A tyrosine sits near the end of this target's chain, sharing a helix with a tryptophan and a phenylalanine. This aromatic patch forms one side of a binding site on a pyridoxamine 5'-phosphate oxidase family protein from Nitrososphaerota.

The target sequence: MTVISDEVAEFVQNERLGYVATVSPDCKPNLSPKGSIIRSGPESLAFADIRSPDTVENLESNDAVEVSVISPIIRRGYLFSGRGHIHKSGALFDDLIKKFRDMGIQSPINTVVVIDVDHISDTKSPLYDLGYTEEQIKDTWKRNYFENS

The starting design, a 79-residue minibinder: SYFFSDEEADRLVDIWVSKLEKDGNPKAKEIAELMKKKREEEGLDFFRRNVFMIYNLVMLATNAGNEEAFDELLIAFEN

Modelled complex:
């Protein structure tokens, strides 16, 4: 497993949204957006499953999972590869439910997925290598988005 | 502090509501009404805290037609 640094956890916490890839029993990919991605431990992510029965069903048969967390606004992202585990009760489940409620999720949550992270890939725009700052990239996005909307 | 000011978040909500109201999916109109209600009743704090999530979900839902993104938006704005 791989440690999720405070920097990566802060990025994930600010983004909240991840794209969760799972594999069906007949080996077909499934990709589901989840608005509840958090770091649940030093080497784990978690998300709440509310309206995505296919994701949970897939993980029950094949625990392989990847999560992509991307910010187009600052042109940065991370890919997490690991193994997903289903939780429906217990101390860890209760603690995570409290965290999800603190984030403002009011819908009933019967299932939480905890991902033991095996690998993290960092993706940044080449603009960072050219010396552009996050602030400059953000300002460019704001101008383009407000002007073209 | 937050990535966007109150004024900027207010403009973003206007843009998102407009995109959703133009979409043909019935869930889009429901989400637009929920966004307007949340802004009216609770102000801009939720939007300022969640700009990245809302931006990405609105793009995925309205630009790509992703049904699960509409569902995630409903979850984010229900109650």
């Amino acid at each position: 497993m791989t440690v999720i640094s405070d920097e990566v956890a802060e990025f994930v916490q600010n983004e909240r949204l991840g794209y969760v890839a799972t594999v069906s029993p007949d080996c077909k990919p499934n990709l589901s957006p989840k608005g509840s991605i958090i770091r649940s431990g030093p080497e784990s992510l978690a998300f709440a499953d509310i309206r995505s029965p296919d994701t949970v069903e897939n993980l029950e048969s094949n625990d392989a999972v990847e999560v992509s967390v991307i910010s187009p606004i600052i042109r940065r992202g991370y890919l997490f590869s690991g193994r997903g585990h289903i939780h429906k009760s217990g101390a860890l489940f209760d603690d995570l439910i409290k965290k999800f409620r603190d984030m403002g999720i009011q819908s009933p949550i019967n299932t939480v997925v905890v991902i033991d992270v095996d690998h993290i890939s960092d993706t940044k725009s080449p603009l960072y290598d050219l010396g552009y700052t996050e602030e400059q990239i953000k300002d460019t996005w704001k101008r383009n988005y407000f002007e073209n909307s | 502090s937050y990535f966007f000011s109150d004024e900027e978040a207010d403009r973003l909500v206007d843009i998102w509501v407009s995109k959703l109201e133009k979409d043909g999916n019935p869930k889009a109109k429901e989400i637009a009404e929920l966004m307007k209600k949340k802004r009216e009743e609770e102000g801009l704090d939720f939007f300022r805290r969640n700009v990245f999530m809302i931006y990405n979900l609105v793009m995925l839902a309205t630009n790509a037609g992703n049904e699960e993104a509409f569902d995630e938006l409903l979850i984010a704005f229900e109650n």

Every structure and binding effect described here is computed, and none is measured. Each candidate makes one or two swaps in the binder and is compared with the best design so far.

Does E68R sacrifice predicted binding strength? Yes, it does. Glu68, on the binder's fourth helix, hydrogen-bonds to the target's Ser32 and rests against its Pro33. The arginine candidate yields no reliable pose, so contacts cannot explain the cost of reversing this charge.

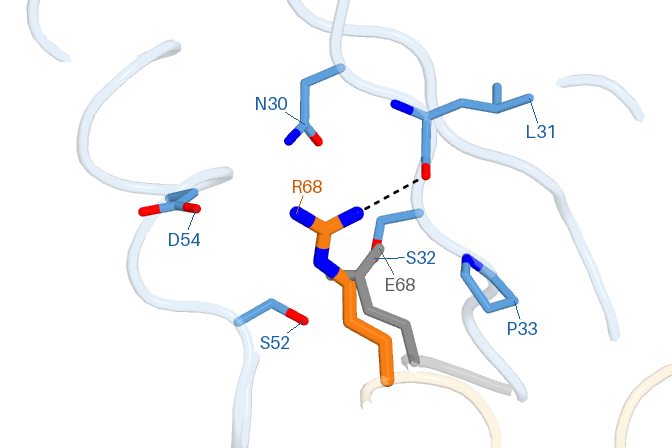
E68R, with the old side chain gray, the new one orange, and target residues including Ser32 and Pro33 blue. Only one of the repeated predictions is pictured each time, with dashes for its possible hydrogen bonds; the discussion ignores those that don't recur across predictions.

How does binding shift, if at all, with N56Q? It shifts upward in the prediction, and the swap is kept. Asn56, on the binder's third helix, hydrogen-bonds to target Glu15. Glutamine keeps the packing against target Leu17 and Pro72 but bonds instead to Tyr19 and the backbone of Ile70. Its extra carbon probably brings those partners within reach.

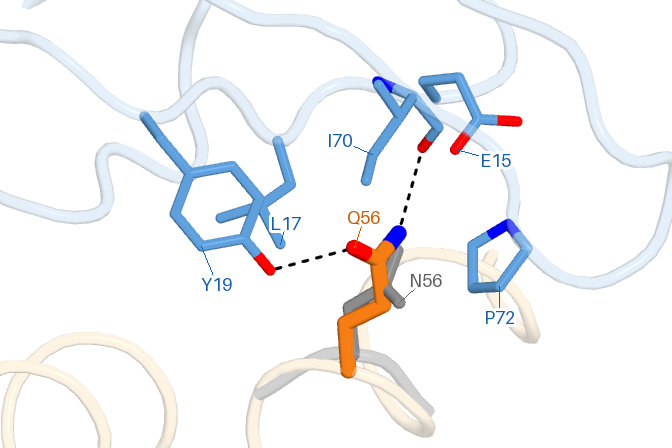
N56Q among target Glu15, Leu17, Tyr19, Ile70 and Pro72.

What does R49E do to affinity for the target? It lowers predicted affinity. Both arginine and glutamate at this third-helix position only graze target Asn14, so the direct contacts offer little explanation.

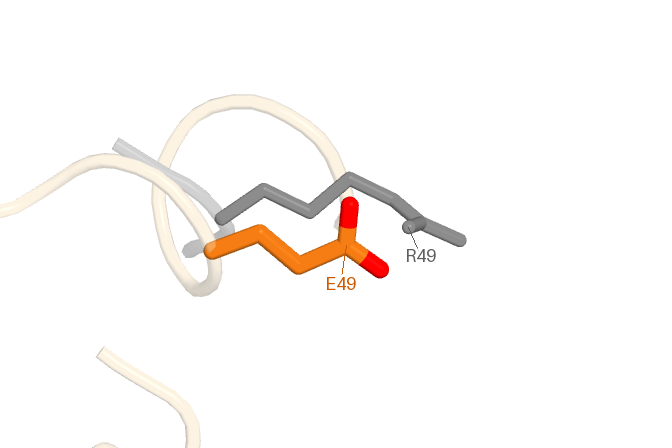
R49E, with no target residue near enough to draw.

Do F3D and R49E together sacrifice binding strength? Yes, predicted strength drops. Phe3, in the binder's opening loop, lies against target Lys138 before the swap, but the new complex cannot be placed with confidence. Since R49E hurts alone, the loss cannot be pinned on F3D.

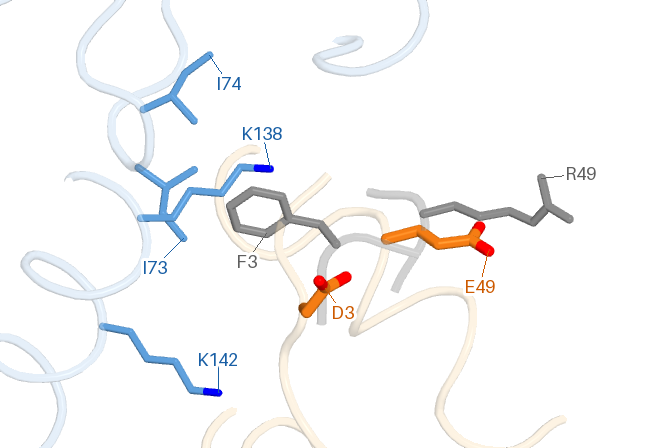
F3D and R49E, with target Ile73, Ile74, Lys138 and Lys142.

Which way, if any, does binding move with R49E and F52S? Predicted binding moves sharply upward, and both swaps carry forward. On the third helix, Phe52 packs against target Glu15 and Ile73, whereas serine hydrogen-bonds to Glu15. Binder position 49 still only brushes target Asn14. Because R49E alone is harmful, the gain points to F52S, perhaps because a small hydroxyl suits the neighboring carboxylate better than a greasy ring.

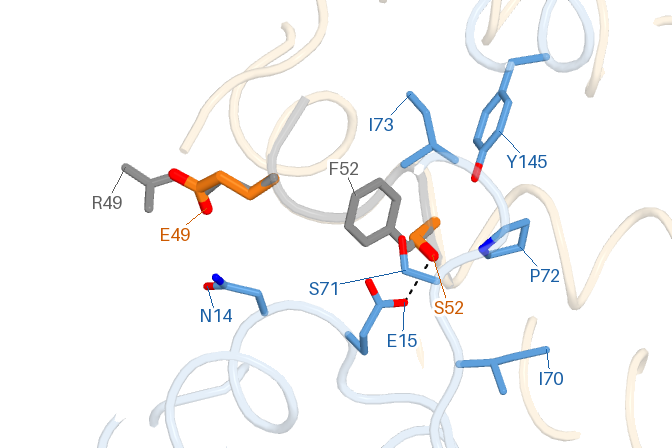
F52S and R49E, with target residues including Asn14, Glu15 and Ile73.

What do R11K and Q56H do to affinity? They lower predicted affinity greatly. On the first helix, lysine hardly reaches target Phe146, where arginine packs. Binder His56 still meets target Pro72 but loses Leu17 and both of glutamine's hydrogen bonds. That looks like the larger disruption, though this pair does not separate the two.

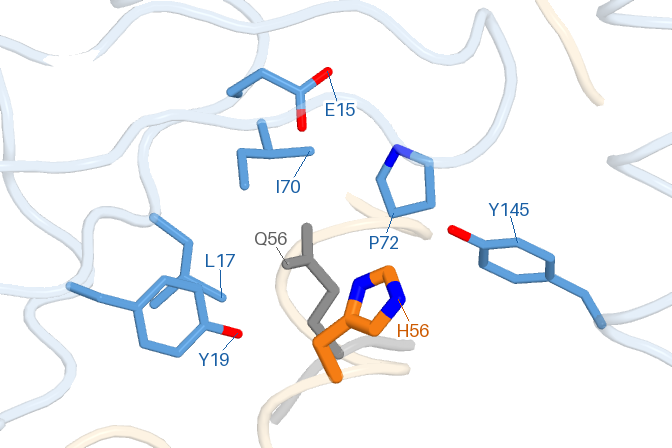
Q56H near target Leu17, Tyr19, Ile70 and Pro72.

Does E68W cost binding strength? Yes, modelled strength falls. In the best design so far, Glu68 hydrogen-bonds to the target's Ser32 and Ser52. Tryptophan keeps only the contact with target Pro33, and binder Gln56 loses its bond to target Ile70. Bulk seems a poor substitute for those polar links.

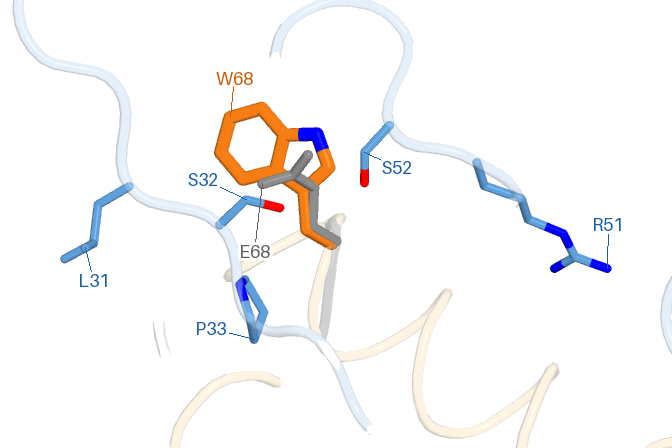
E68W beside target Ser32, Pro33 and Ser52.

How does binding respond to F4L with E68Y? Predicted binding stays about level, and neither swap is kept. In the opening loop, leucine gives up phenylalanine's packing against target Ile73 and only skims Lys142. Binder Tyr68 trades the serine hydrogen bonds for new ones to target Asn30 and Asp54. Its hydroxyl may suit this polar patch, although one swap could be masking the other.

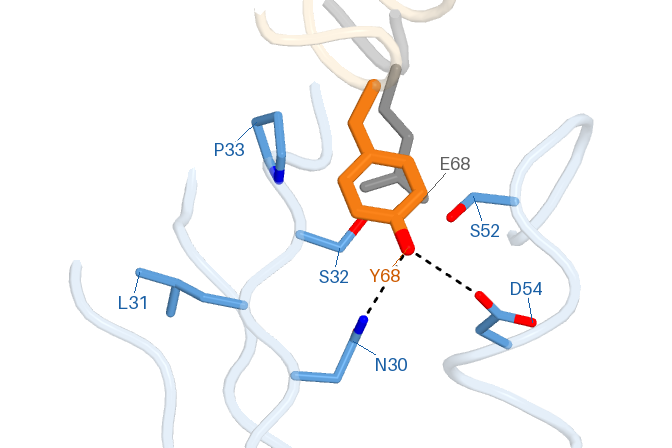
E68Y with target Asn30, Ser32, Pro33, Ser52 and Asp54.

What happens to affinity with E72R and E78F? It is predicted to fall. Glu72, on the fourth helix, lies against target Pro33 and Lys34 and bonds to the Gly35 backbone, while arginine retains only Pro33. In the binder's tail, Phe78 finds no stable partner, forfeiting glutamate's salt bridge to target Arg51 and hydrogen bond to Ser107. Either loss could matter.

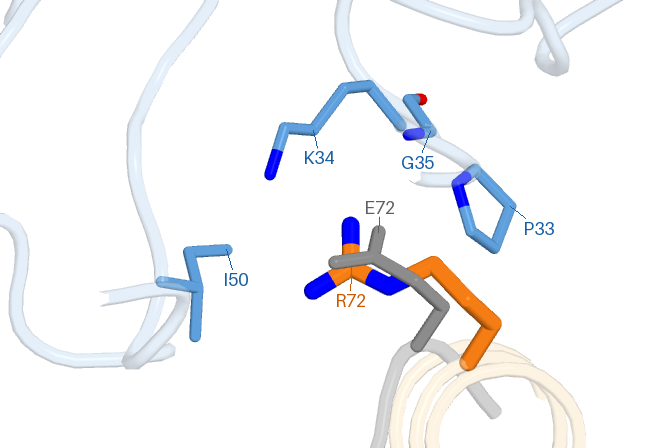
E72R beside target Pro33, Lys34, Gly35 and Ile50.

Does E72L sacrifice binding strength? No, predicted strength is roughly preserved, though the swap is not adopted. Leucine cannot bond to the target's Gly35 backbone, yet it still covers Pro33 and Lys34. This suggests that packing matters more here than charge.

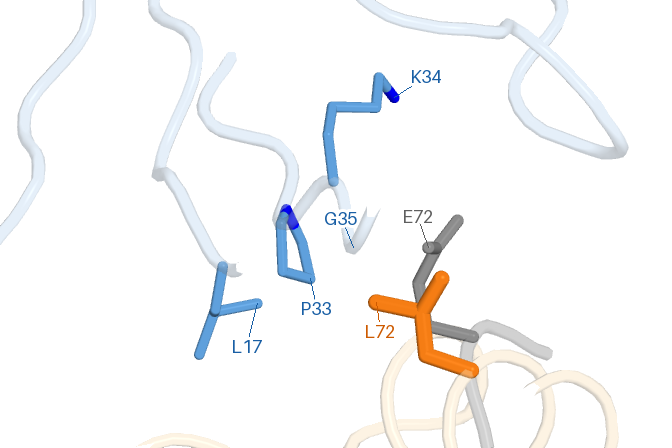
E72L beside target Leu17, Pro33, Lys34 and Gly35.

How does binding shift, if at all, with E8D and Q56E? It shifts far downward in the prediction. Asp8, on the first helix, keeps the salt bridge to target Lys142. Binder Glu56 packs much as glutamine does but loses the bonds to target Tyr19 and Ile70, and binder Ser52 lets go of target Glu15. A plausible cause is that glutamate lacks the amide's hydrogen-bond donor and brings negative charge close to Glu15.

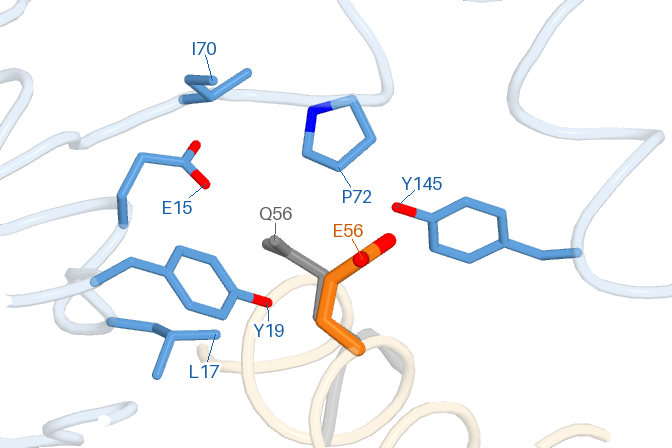
Q56E among target Glu15, Tyr19, Ile70 and Pro72.

What do S52Y and E68F do to affinity? They lower it steeply in the model. Both replace hydrogen-bonding side chains with large rings, one facing target Glu15 and the other the target's Ser32 and Ser52. No trustworthy pose emerges, so the cause stays uncertain.

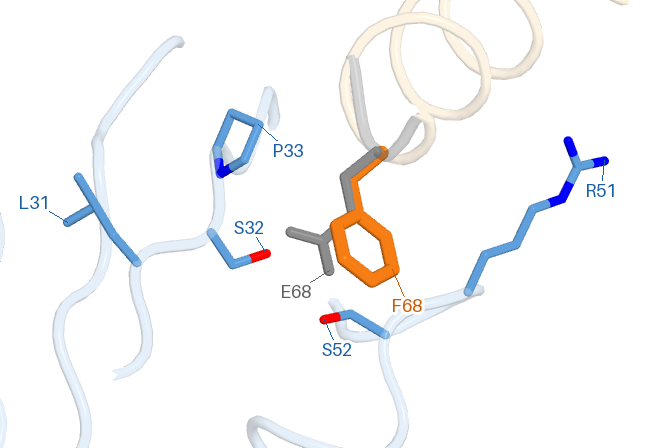
E68F near target Ser32, Pro33 and Ser52.

Do F3D and N79Q give up binding strength? No, predicted strength improves, and both are kept. Asp3 has less contact with target Lys138 than phenylalanine does, and the binder's last residue only grazes target Gln106 either way. Elsewhere, binder Tyr2 gains a hydrogen bond to target Ser71 and packing against Ile73, while binder Lys19 meets target Tyr145. The opening loop may settle differently, but neither swap can claim the credit alone.

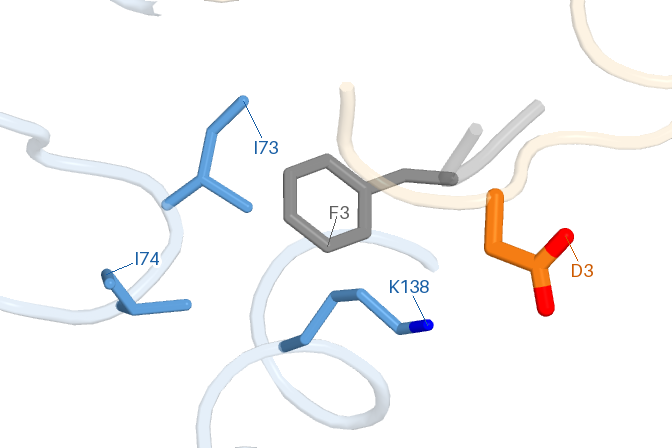
F3D with target Ile73, Ile74 and Lys138.

Where does binding go with V51L and E72H? Predicted binding drops sharply. Leucine on the third helix touches target Ile73, as valine does. Binder His72 bonds to the backbone of target Pro33 but leaves Lys34 and Gly35, and the binder's Ile75 and Glu78 both lose target Arg51. A disturbed fourth helix could be responsible, though the swaps are not tested separately.

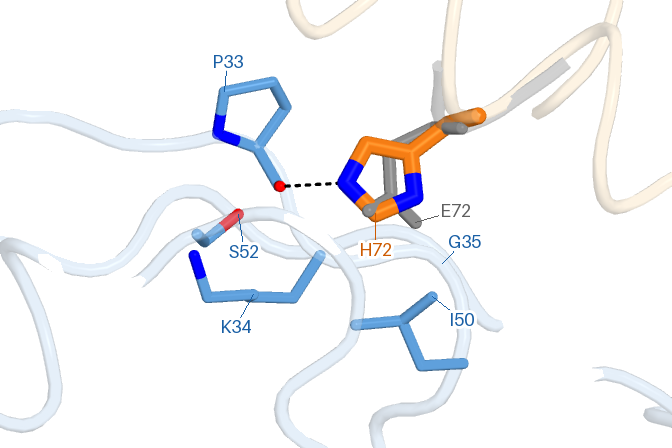
E72H near target Pro33, Lys34 and Gly35.

What is the effect of I15E and S52F on affinity? They reduce computed affinity. Ile15, on the first helix, spans target Tyr145, Phe146 and Ser149, while glutamate holds only Tyr145, adding a hydrogen bond there. Restoring binder Phe52 exchanges the hydrogen bond to target Glu15 for packing. Both changes may contribute.

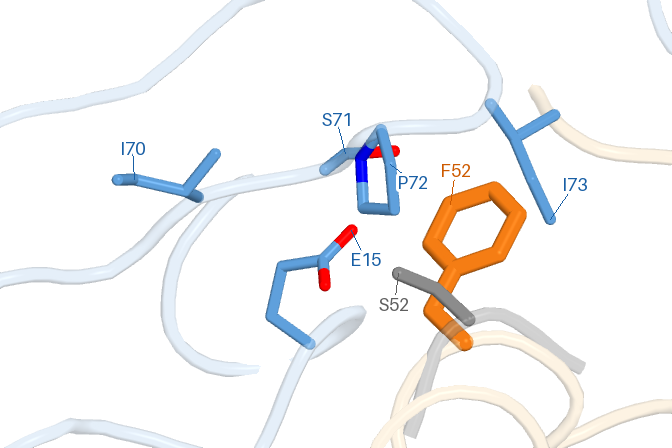
S52F beside target Glu15, Ser71 and Ile73.

Does Q56Y sacrifice binding strength? Yes, the predicted loss is large. Tyrosine leans on target Pro72 and Tyr145, abandoning Leu17 and the hydrogen bonds to Tyr19 and Ile70. The histidine and glutamate candidates lose those same bonds, which suggests that this pocket favors an amide with glutamine's reach.

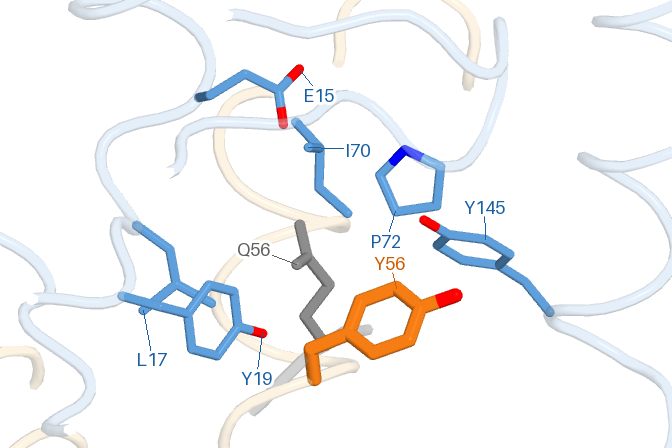
Q56Y among target Tyr19, Ile70, Pro72 and Tyr145.

How does binding shift, if at all, with R11K alone? It hardly shifts in the prediction, and arginine stays. Lysine loses the hydrogen bond to the backbone of target Phe146 but still packs against that residue. This tolerance suggests that Q56H drives the earlier paired loss.

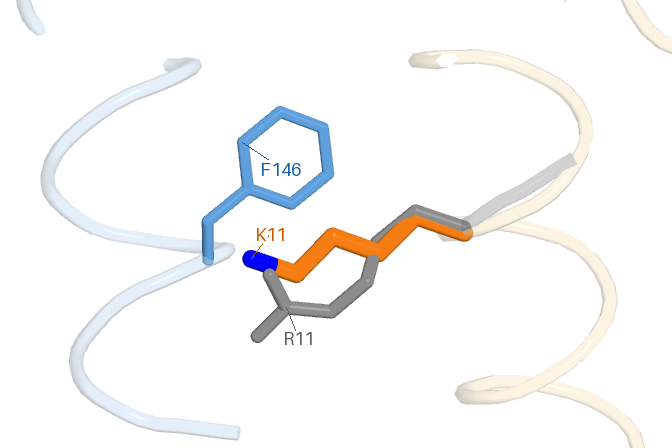
R11K beside target Phe146.

What does L12M do to affinity? It leaves predicted affinity about the same, and leucine stays. On the first helix, Leu12 touches target Tyr145 and Phe146, whereas methionine touches Trp141 and Phe146. The aromatic patch appears to accept either hydrophobic shape.

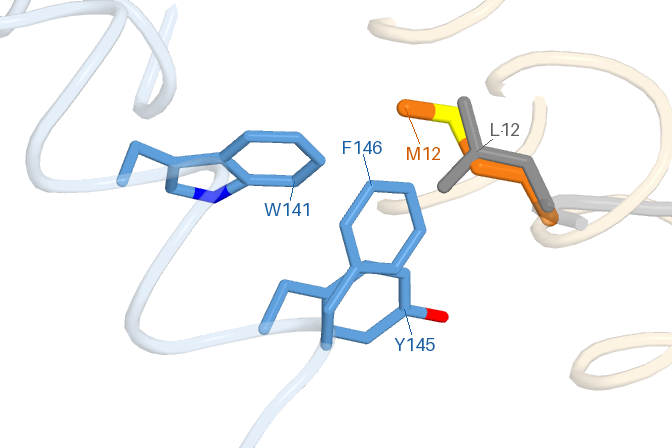
L12M with target Trp141, Tyr145 and Phe146.

The best design overall carries F3D, R49E, F52S, N56Q and N79Q. Its interface is confidently modelled, and it is predicted to bind far better than the start.

Its sequence: SYDFSDEEADRLVDIWVSKLEKDGNPKAKEIAELMKKKREEEGLDFFRENVSMIYQLVMLATNAGNEEAFDELLIAFEQ

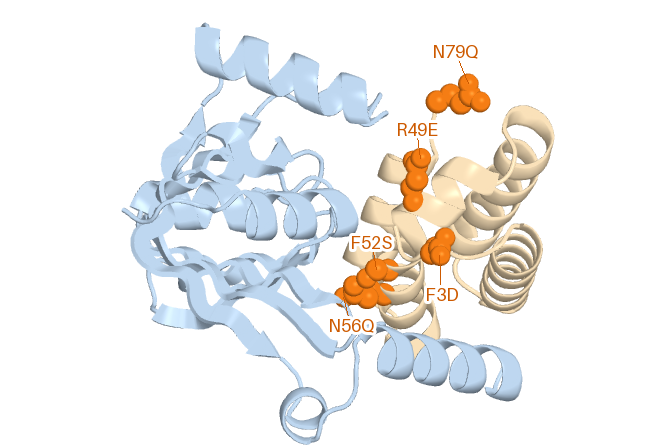
The whole final complex, with the target pale blue, the binder pale orange, and side chains that differ from the start as orange spheres.

So what does this target want? At the center of the site, the predictions favor well-fitted polar side chains: glutamine at binder position 56, bonding to target Tyr19 and the Ile70 backbone, and serine at binder position 52, bonding to target Glu15. Against the target's Trp141, Tyr145 and Phe146, they favor hydrophobic cover, supplied by binder Phe4, Leu12, Ile15 and Tyr55, with binder Glu8 pairing with target Lys142 alongside.

Along the fourth helix and tail, the predictions favor a hydrogen-bonding group such as glutamate at 68, a side chain at 72 that covers both target Pro33 and Lys34, and probably an acid at 78 facing target Arg51. Conservative swaps at binder positions 11 and 12 are tolerated. The predictions argue against rings at 52 or 56, an acid at 56, and arginine or tryptophan at 68, though some of that evidence comes from paired swaps. Even a retained swap need not be worth copying: R49E travels with F52S, but on its own it lowers predicted affinity.